# Shaping a minibinder against OhrA

Target, organic hydroperoxide resistance protein OhrA from Actinomycetes: MTTELYTATVSATATGVTSDDGVLSLSVREPAELGGPGEATNPEQLMAAALSSCLVESLRIALGTVGGSVDELAVKGTVVLTDSDASGYDAKFALSVSLPGTDNPEAVLAQATSICPFLKVIDAVDVTLE

Starting binder, 82 residues: NSKLKYDEFTAEILEIMQAEMKELLDRLKNSKVKDEKLIKEAETIIKIIDWFLNNNIGVSDEFFKYYEKKVKEVEEFLKEAQ

In silico complex, binder last:
Amino acid sequence: MTTELYTATVSATATGVTSDDGVLSLSVREPAELGGPGEATNPEQLMAAALSSCLVESLRIALGTVGGSVDELAVKGTVVLTDSDASGYDAKFALSVSLPGTDNPEAVLAQATSICPFLKVIDAVDVTLE
Amino acid sequence: NSKLKYDEFTAEILEIMQAEMKELLDRLKNSKVKDEKLIKEAETIIKIIDWFLNNNIGVSDEFFKYYEKKVKEVEEFLKEAQ
């Protein structure tokens, strides 16, 4: 049996995104590197933010298992957009995790990767410990 | 393979893994040569697996790979400590 806990709905147009509850409201533009006007966020930043913030919450839970501190926990998310003759546009996702002062940080990260719901559905995310 | 980690078979696998690491921990604690870091890591792994079982959460491929790496490290240490 599956229980639905939360549903977010976002509408996107050529100029931005708005959530049904109004909490998310952002201008979205292509970056200058792709010929756009820049000066706003873009899908690459939004995906990096979603992946990194999800892993932060998963790491908070994992640190709770071992009694670790969350005070200096940090995740850096990177999305690289590539273009190739073989497949055209592709995206590479990477998450770099900092757990200073944590005993067994490799174990904590390994636990967190089992908790994060986005990592369960997105296979090609490179997750590393600093 | 990763889709199956969140079902009833994943819980059975976790129980087997936990029993294996508990046996290795006992051997680490009874070894004439002590490696306190490996002992602490084994204890942490047992605690994390217990958490997965208590929350009905399966494990990622990354956790399986981490677990297998640590089993090999402990087994190599115990072999050399004989």

The site is mostly helical, centred on the target's Glu106 to Ile115, with Asp103 and Asn104 in an adjoining loop and Ile61, Thr65 and Val66 nearby. The binder meets it with helices 2 and 3 and the loop between them. Nobody measured binding here: every structure and outcome is a computed prediction.

Each design is compared with the baseline, the best design so far. Changes are always to the binder.

## Helix 2 and the N-terminal loop

Q: Is the design with isoleucine in place of Phe52 a stronger binder, a weaker one, or unchanged?

A: It is predicted to be much weaker. Phe52, in helix 2, rests against target Gln111 and Ser114, but with isoleucine no reliable bound arrangement emerges. A branched side chain probably cannot replace the ring's broad, flat surface.

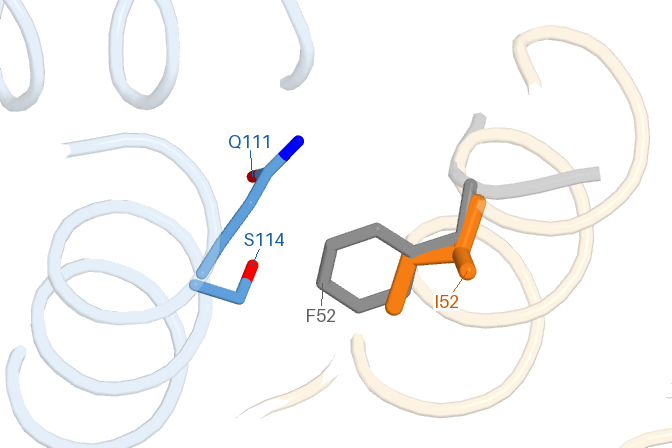
Isoleucine (orange) in place of Phe52 (gray), with target Gln111 and Ser114 (blue). Dashes in these pictures mark polar contacts in a single prediction; only those that persist from model to model count as bonds in the text.

Q: How does binding shift, if at all, with valine in place of Phe52?

A: Predicted binding shifts downward, and the binder's placement is again uncertain. Valine is also greasy and branched, so hydrophobicity alone seems insufficient here. Phe52 stays.

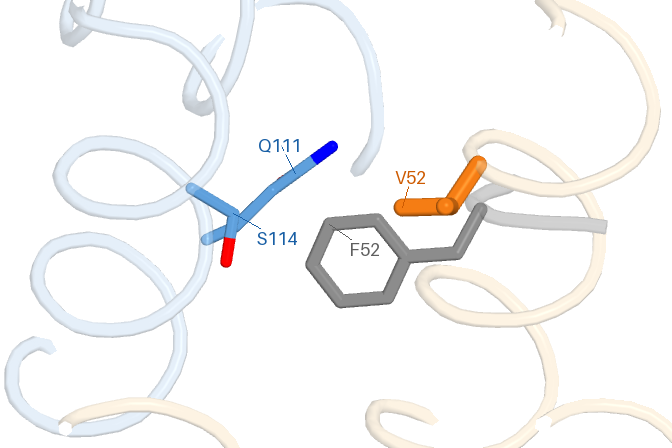
Valine in place of Phe52, with target Gln111 and Ser114.

Q: Does tyrosine in place of Lys3 strengthen the binder's hold?

A: Yes, the modelled hold strengthens. Lys3, in the N-terminal loop, only grazes target Lys120, whereas tyrosine lies against it. Binder Asn1 also gains contact with target Leu119 and backbone hydrogen bonds to Leu119 and Ile122. Trading a like charge for a ring that can cover lysine's hydrocarbon stem plausibly helps. This becomes the baseline.

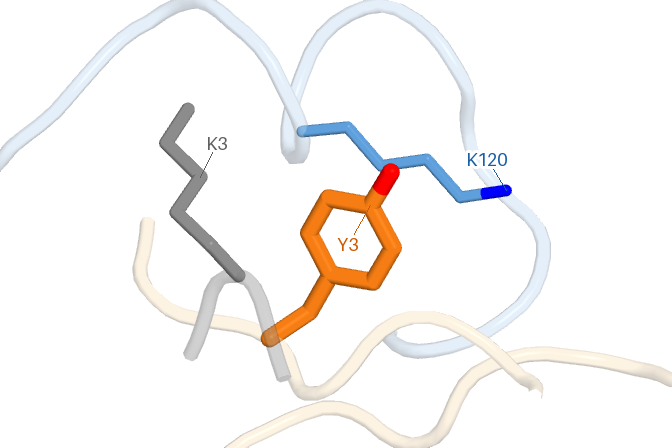
Tyrosine in place of Lys3 beside target Lys120, with the old binder laid onto the new pose.

## Where helices 2 and 3 meet the target

Q: Claim: aspartate in place of Thr44, with methionine in place of Glu62, beats the baseline. Agree or disagree?

A: Agree, it is predicted to bind better. In helix 2, Asp44 keeps threonine's hydrogen bond to target Asn104 and adds contact with target Val66. In helix 3, Glu62 rests only on target Thr113, while methionine also reaches Leu109, Ala110 and Val127, a nonpolar patch suited to a flexible, greasy chain.

Binder Ile48 gains target Val66 and binder Ser60 bonds to the backbone of target Ala110, though Asn1 loses its recent contacts. Neither change can be credited alone, and both carry forward.

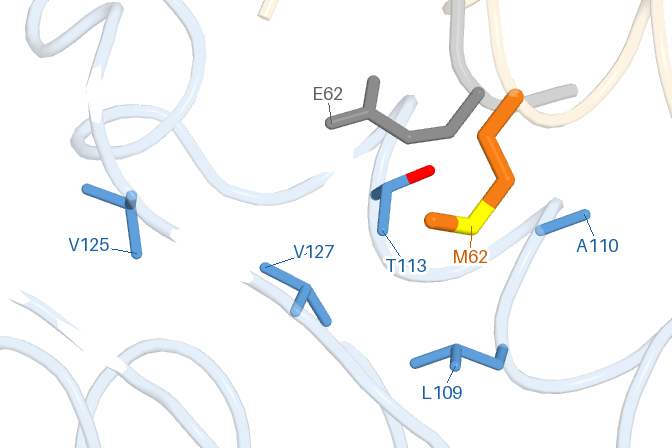
Methionine in place of Glu62, with target Leu109, Ala110, Thr113, Val125 and Val127.

Q: Does histidine in place of Phe63 damage binding?

A: It does; predicted binding suffers badly. Both rings sit against target Ala110 from helix 3, and binder Ser60 loses its bond to that alanine's backbone. The contacts hardly explain so large a drop, but a polar ring is probably a poor cover for alanine's methyl group. Phe63 stays.

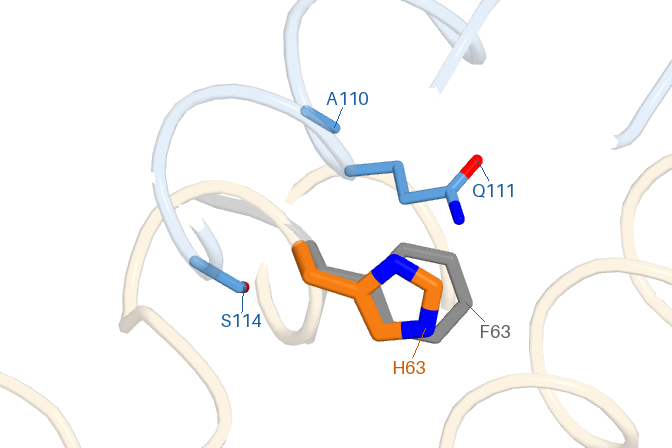
Histidine in place of Phe63, with target Ala110, Gln111 and Ser114.

Q: Stronger, weaker or unchanged: where does proline in place of Glu41, with alanine in place of Lys69, belong?

A: Weaker, by prediction. Proline keeps glutamate's contact with target Asn104 but may strain helix 2. Alanine, in helix 3, gives up lysine's salt bridge to target Glu106. Either could be responsible, and neither is kept.

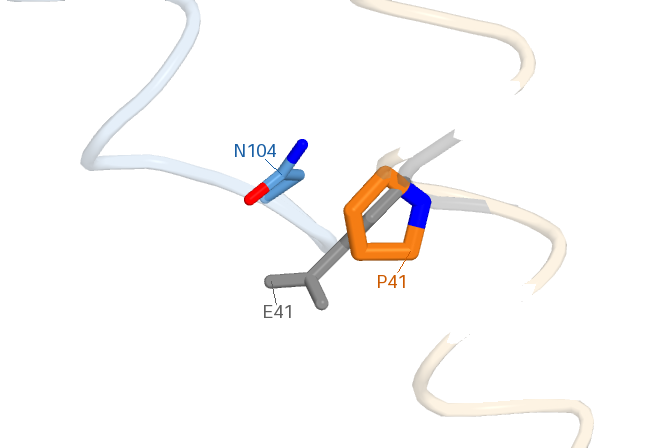
Proline in place of Glu41, with target Asn104.

Q: Which way does binding move, if at all, with alanine in place of Lys40 and glutamate in place of Asp44?

A: It moves downward in the model. Alanine loses the contact that Lys40 makes from helix 2 with target Asp103. Glu44 keeps aspartate's partners, but the binder's Glu41, Ile48 and Trp51 lose touch with target Asn104, Val66 and Thr65, respectively. The longer acid may nudge the helix, though the alanine could equally be the cause. Both changes are dropped.

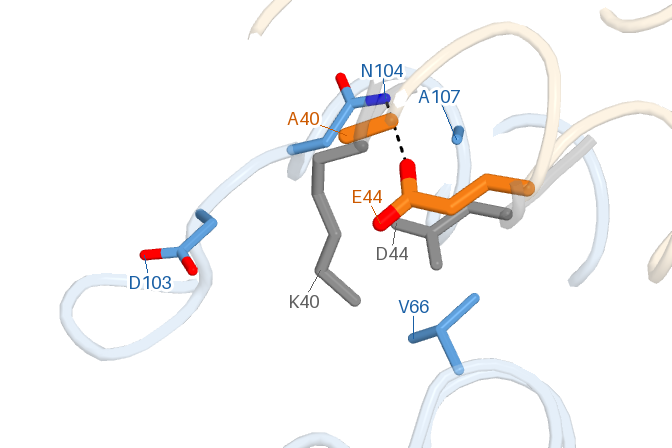
Glutamate in place of Asp44 and alanine in place of Lys40, with target Val66, Asp103, Asn104 and Ala107.

## Along helix 2 and its neighbours

Q: Do aspartate in place of Glu41 and histidine in place of Trp51 tighten the hold?

A: No, predicted binding gets weaker. Trp51, in helix 2, spans target Ile61, Thr65 and Ile115. The smaller histidine keeps only Ile115 and adds a hydrogen bond to target Gln111. Asp41 bonds to target Asn104, while binder Asp44 loses its own bond there. Lost nonpolar cover or the rearranged bonding could explain the decline, and the baseline stands.

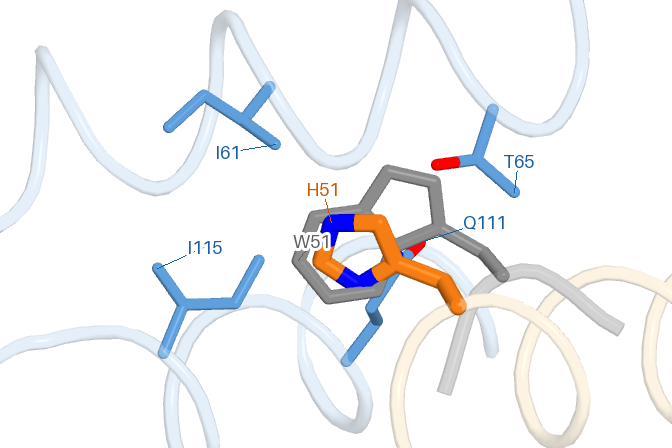
Histidine in place of Trp51, with target Ile61, Thr65, Gln111 and Ile115.

Q: Claim: histidine in place of Trp51, with proline in place of Val59, makes a better binder. Agree or disagree?

A: Agree, computed binding improves. His51 again trades target Ile61 and Thr65 for a bond to Gln111, so that trade is not necessarily harmful. This time binder Asp44 keeps its bond to target Asn104.

Like valine, Pro59 only brushes target Ser114, and may instead stiffen the loop between helices 2 and 3. The gain comes despite binder Lys40 easing off target Asp103 and Ser60 losing its bond to the target's Ala110 backbone. Credit belongs to the pair, which enters the baseline.

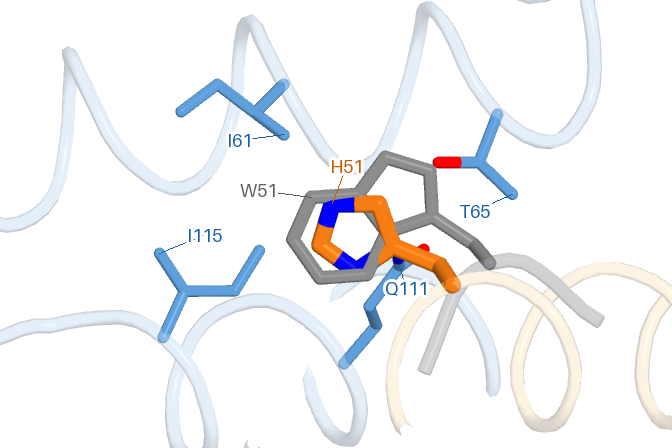
Histidine in place of Trp51, with target Ile61, Thr65, Gln111 and Ile115.

Q: Is binding harmed by glutamate in place of Ile16 together with aspartate in place of Glu41?

A: It isn't; predicted binding is stable. Position 16, in helix 1, has no lasting target contact either way. Asp41 turns a glancing contact with target Asn104 into a hydrogen bond, and binder Tyr66 bonds there too, while Ile48 slips off target Val66. Extra hydrogen bonds need not bring a net gain, and the baseline remains.

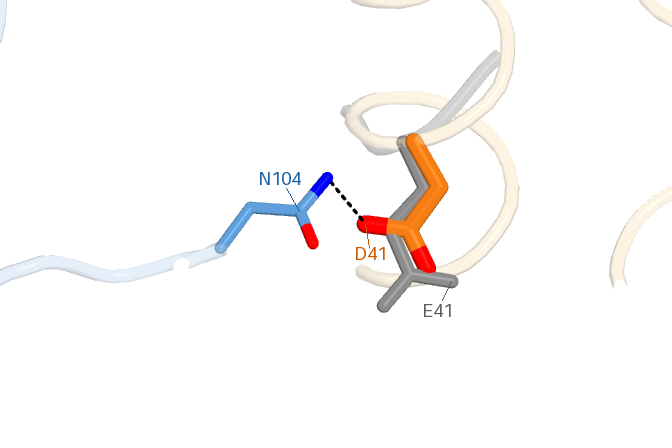
Aspartate in place of Glu41, with target Asn104.

Q: How would you sort aspartate in place of Ile48: stronger, weaker or no change?

A: Far weaker, the prediction says. Ile48 nestles against target Val66, Ala107 and Gln111 from helix 2, and with aspartate the model finds no trustworthy pose. Burying a charge against this largely nonpolar surface is probably costly. Ile48 stays.

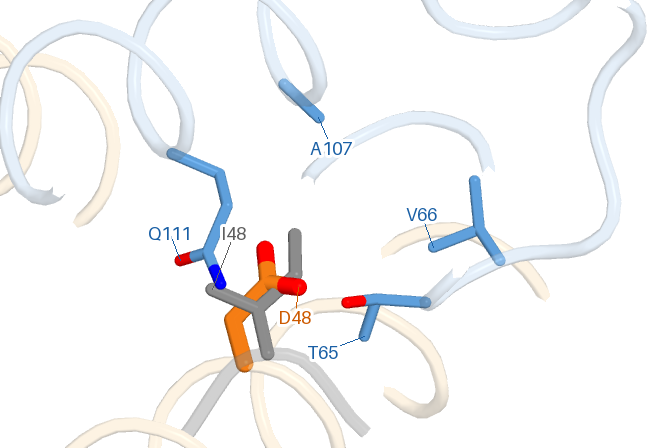
Aspartate in place of Ile48, with target Thr65, Val66, Ala107 and Gln111.

Q: Can you tell how binding shifts, if at all, with lysine in place of Glu41?

A: Predicted binding doesn't appreciably shift. Both side chains merely skim target Asn104. Tolerance of a charge reversal suggests that position 41 is peripheral. The baseline keeps glutamate.

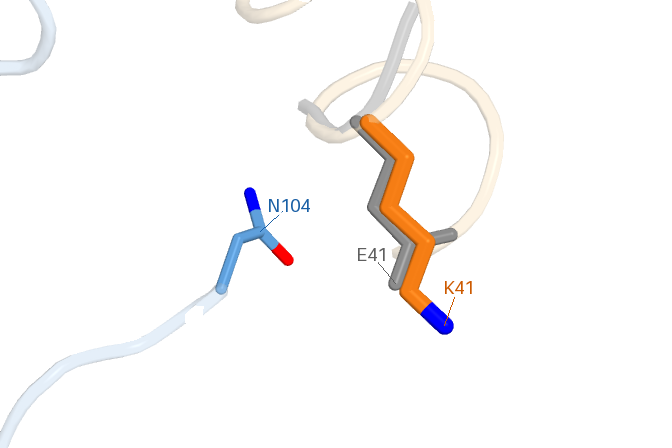
Lysine in place of Glu41, with target Asn104.

## The loops and the helices beside them

Q: Does histidine in place of Pro59, with threonine in place of Ser60, strengthen binding?

A: No, modelled binding gets much weaker. His59 stays at the fringe of target Ser114, and Thr60 reproduces serine's hydrogen bonds to target Thr113 and Ser114. Binder Ile48 loses target Val66, but that has been tolerated before, so the contacts leave the drop unexplained. Losing proline's rigidity or adding threonine's branch may disturb the loop. Neither change is kept.

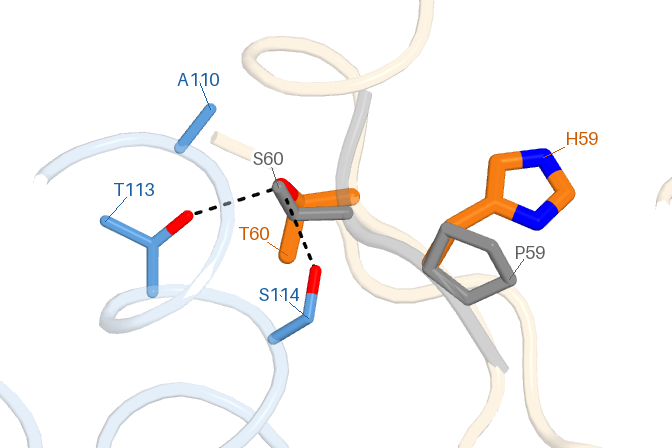
Threonine in place of Ser60 and histidine in place of Pro59, with target Ala110, Thr113 and Ser114.

Q: Claim: methionine in place of Asp44 improves on the baseline. Agree or disagree?

A: Disagree; it is expected to bind worse. Methionine lies against target Val66, Asn104 and Ala107 but gives up the hydrogen bond to Asn104, and binder Ile48 loses target Val66. Since the Glu44 design also declined while keeping that bond, length may matter as well as polarity. Asp44 stays.

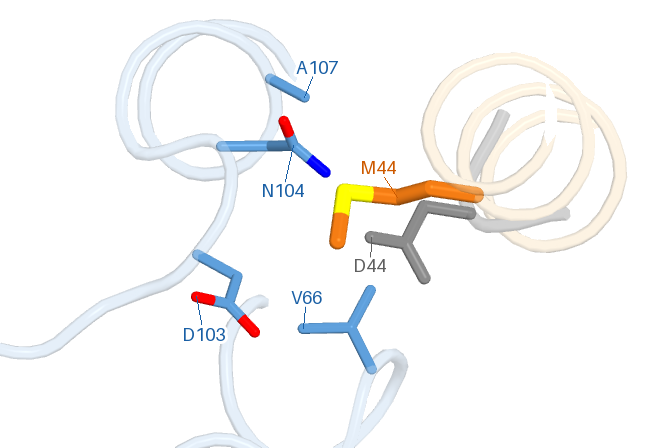
Methionine in place of Asp44, with target Val66, Asp103, Asn104 and Ala107.

Q: Does serine in place of Asn1, with aspartate in place of Glu41, damage binding?

A: It doesn't; computed binding holds about level. In the baseline, Asn1 makes a backbone hydrogen bond with target Asp123, which serine only grazes. Asp41 again bonds to target Asn104. The effects may be small or may cancel, and the baseline is retained.

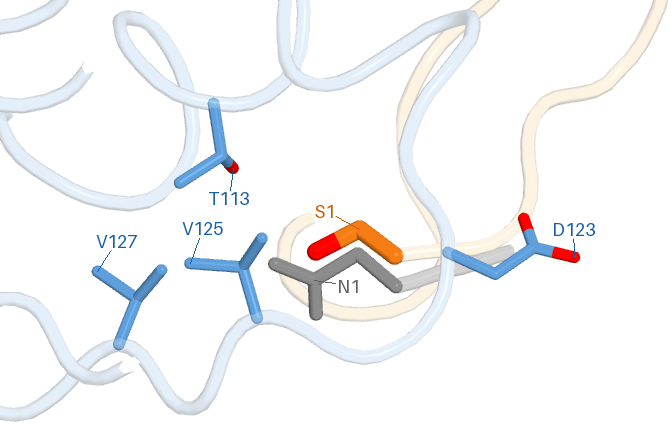
Serine in place of Asn1, with target Thr113, Asp123, Val125 and Val127.

Q: Which bin takes histidine in place of Ser60: stronger, weaker or no change?

A: Essentially no change is predicted. Histidine loses serine's side-chain hydrogen bonds to target Thr113 and Ser114, but still lies against both and keeps the backbone bond to Ser114. Binder Ile57 gains target Ile115, and binder Lys40 bonds to the backbone of target Val66. These may compensate, or the hydroxyl may be dispensable. Ser60 remains.

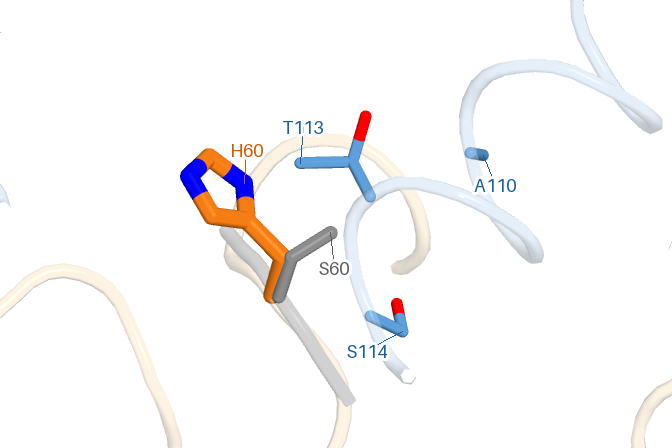
Histidine in place of Ser60, with target Ala110, Thr113 and Ser114.

Q: What happens to binding, if anything, with glutamate in place of Lys40 and leucine in place of Phe63?

A: The prediction shifts downward. Where lysine lightly touches target Asp103, glutamate brings a like charge close. Leucine still meets target Ala110, but without a flat aromatic face. Repulsion and a poorer fit are both plausible causes, and neither change carries forward.

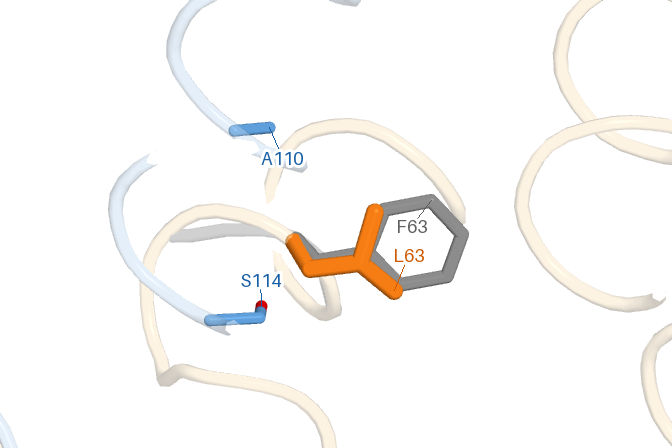
Leucine in place of Phe63, with target Ala110 and Ser114.

Q: Do histidine in place of Lys40 and glutamate in place of Phe63 strengthen the hold?

A: No, predicted binding weakens sharply. His40 makes only faint contact with target Asp103. Glu63 still meets target Ala110 and bonds to the backbone of target Gln111, while binder His51 loses target Ile115. A charge over alanine is a likely culprit, consistent with the His63 result, though this pair cannot isolate it. The baseline stands.

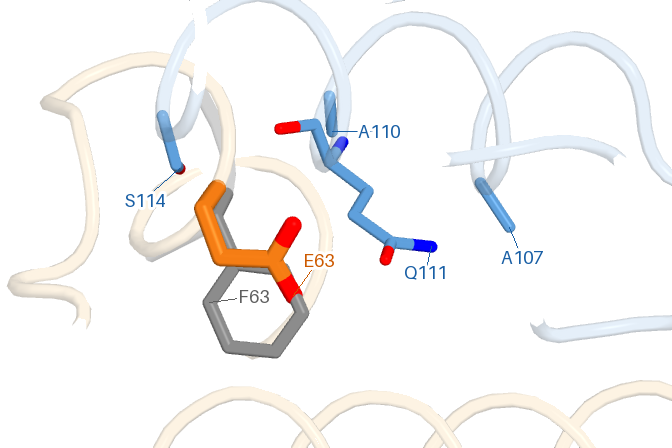
Glutamate in place of Phe63, with target Ala107, Ala110, Gln111 and Ser114.

## What OhrA wants from a binder

The best design carries Tyr3, Asp44, His51, Pro59 and Met62. Its interface is confidently modelled, and it is predicted to bind far better than the start.

Final binder: NSYLKYDEFTAEILEIMQAEMKELLDRLKNSKVKDEKLIKEAEDIIKIIDHFLNNNIGPSDMFFKYYEKKVKEVEEFLKEAQ

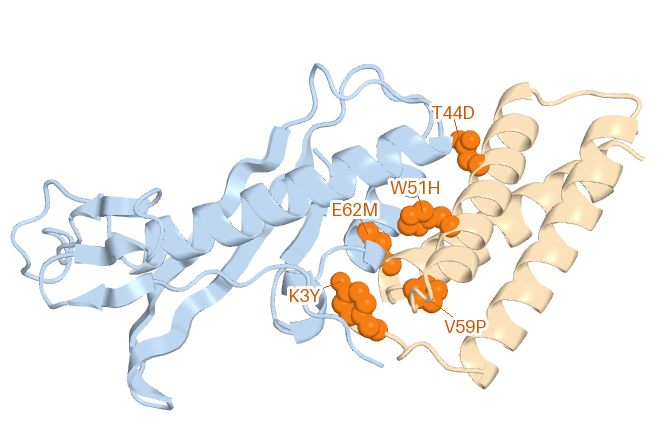
The whole final complex, target pale blue and binder pale orange, with side chains that differ from the start as orange spheres.

The predictions favor nonpolar cover for the target's central helix: Ile48 against target Val66, Ala107 and Gln111, Phe52 against Gln111 and Ser114, and Phe63 over Ala110. They also favor an aromatic residue at binder position 3, where tyrosine ends up against target Thr113, Ser114, Leu119 and Lys120.

Other preferences rest partly on paired changes: a flexible hydrophobe at binder position 62 reaching target Leu109 and Val127, a short hydrogen-bonding side chain at 44 for target Asn104, and His51 together with Pro59. The best design also keeps Lys69 opposite target Glu106 and the backbone of Ser60 bonded to target Ser114. Binder position 41 accepts either charge.

The predictions argue against charge at binder position 48, branched aliphatic residues at 52, polar residues at 63 and long side chains at 44. Less certainly, they discourage an acid facing target Asp103 and changing loop positions 59 and 60 together.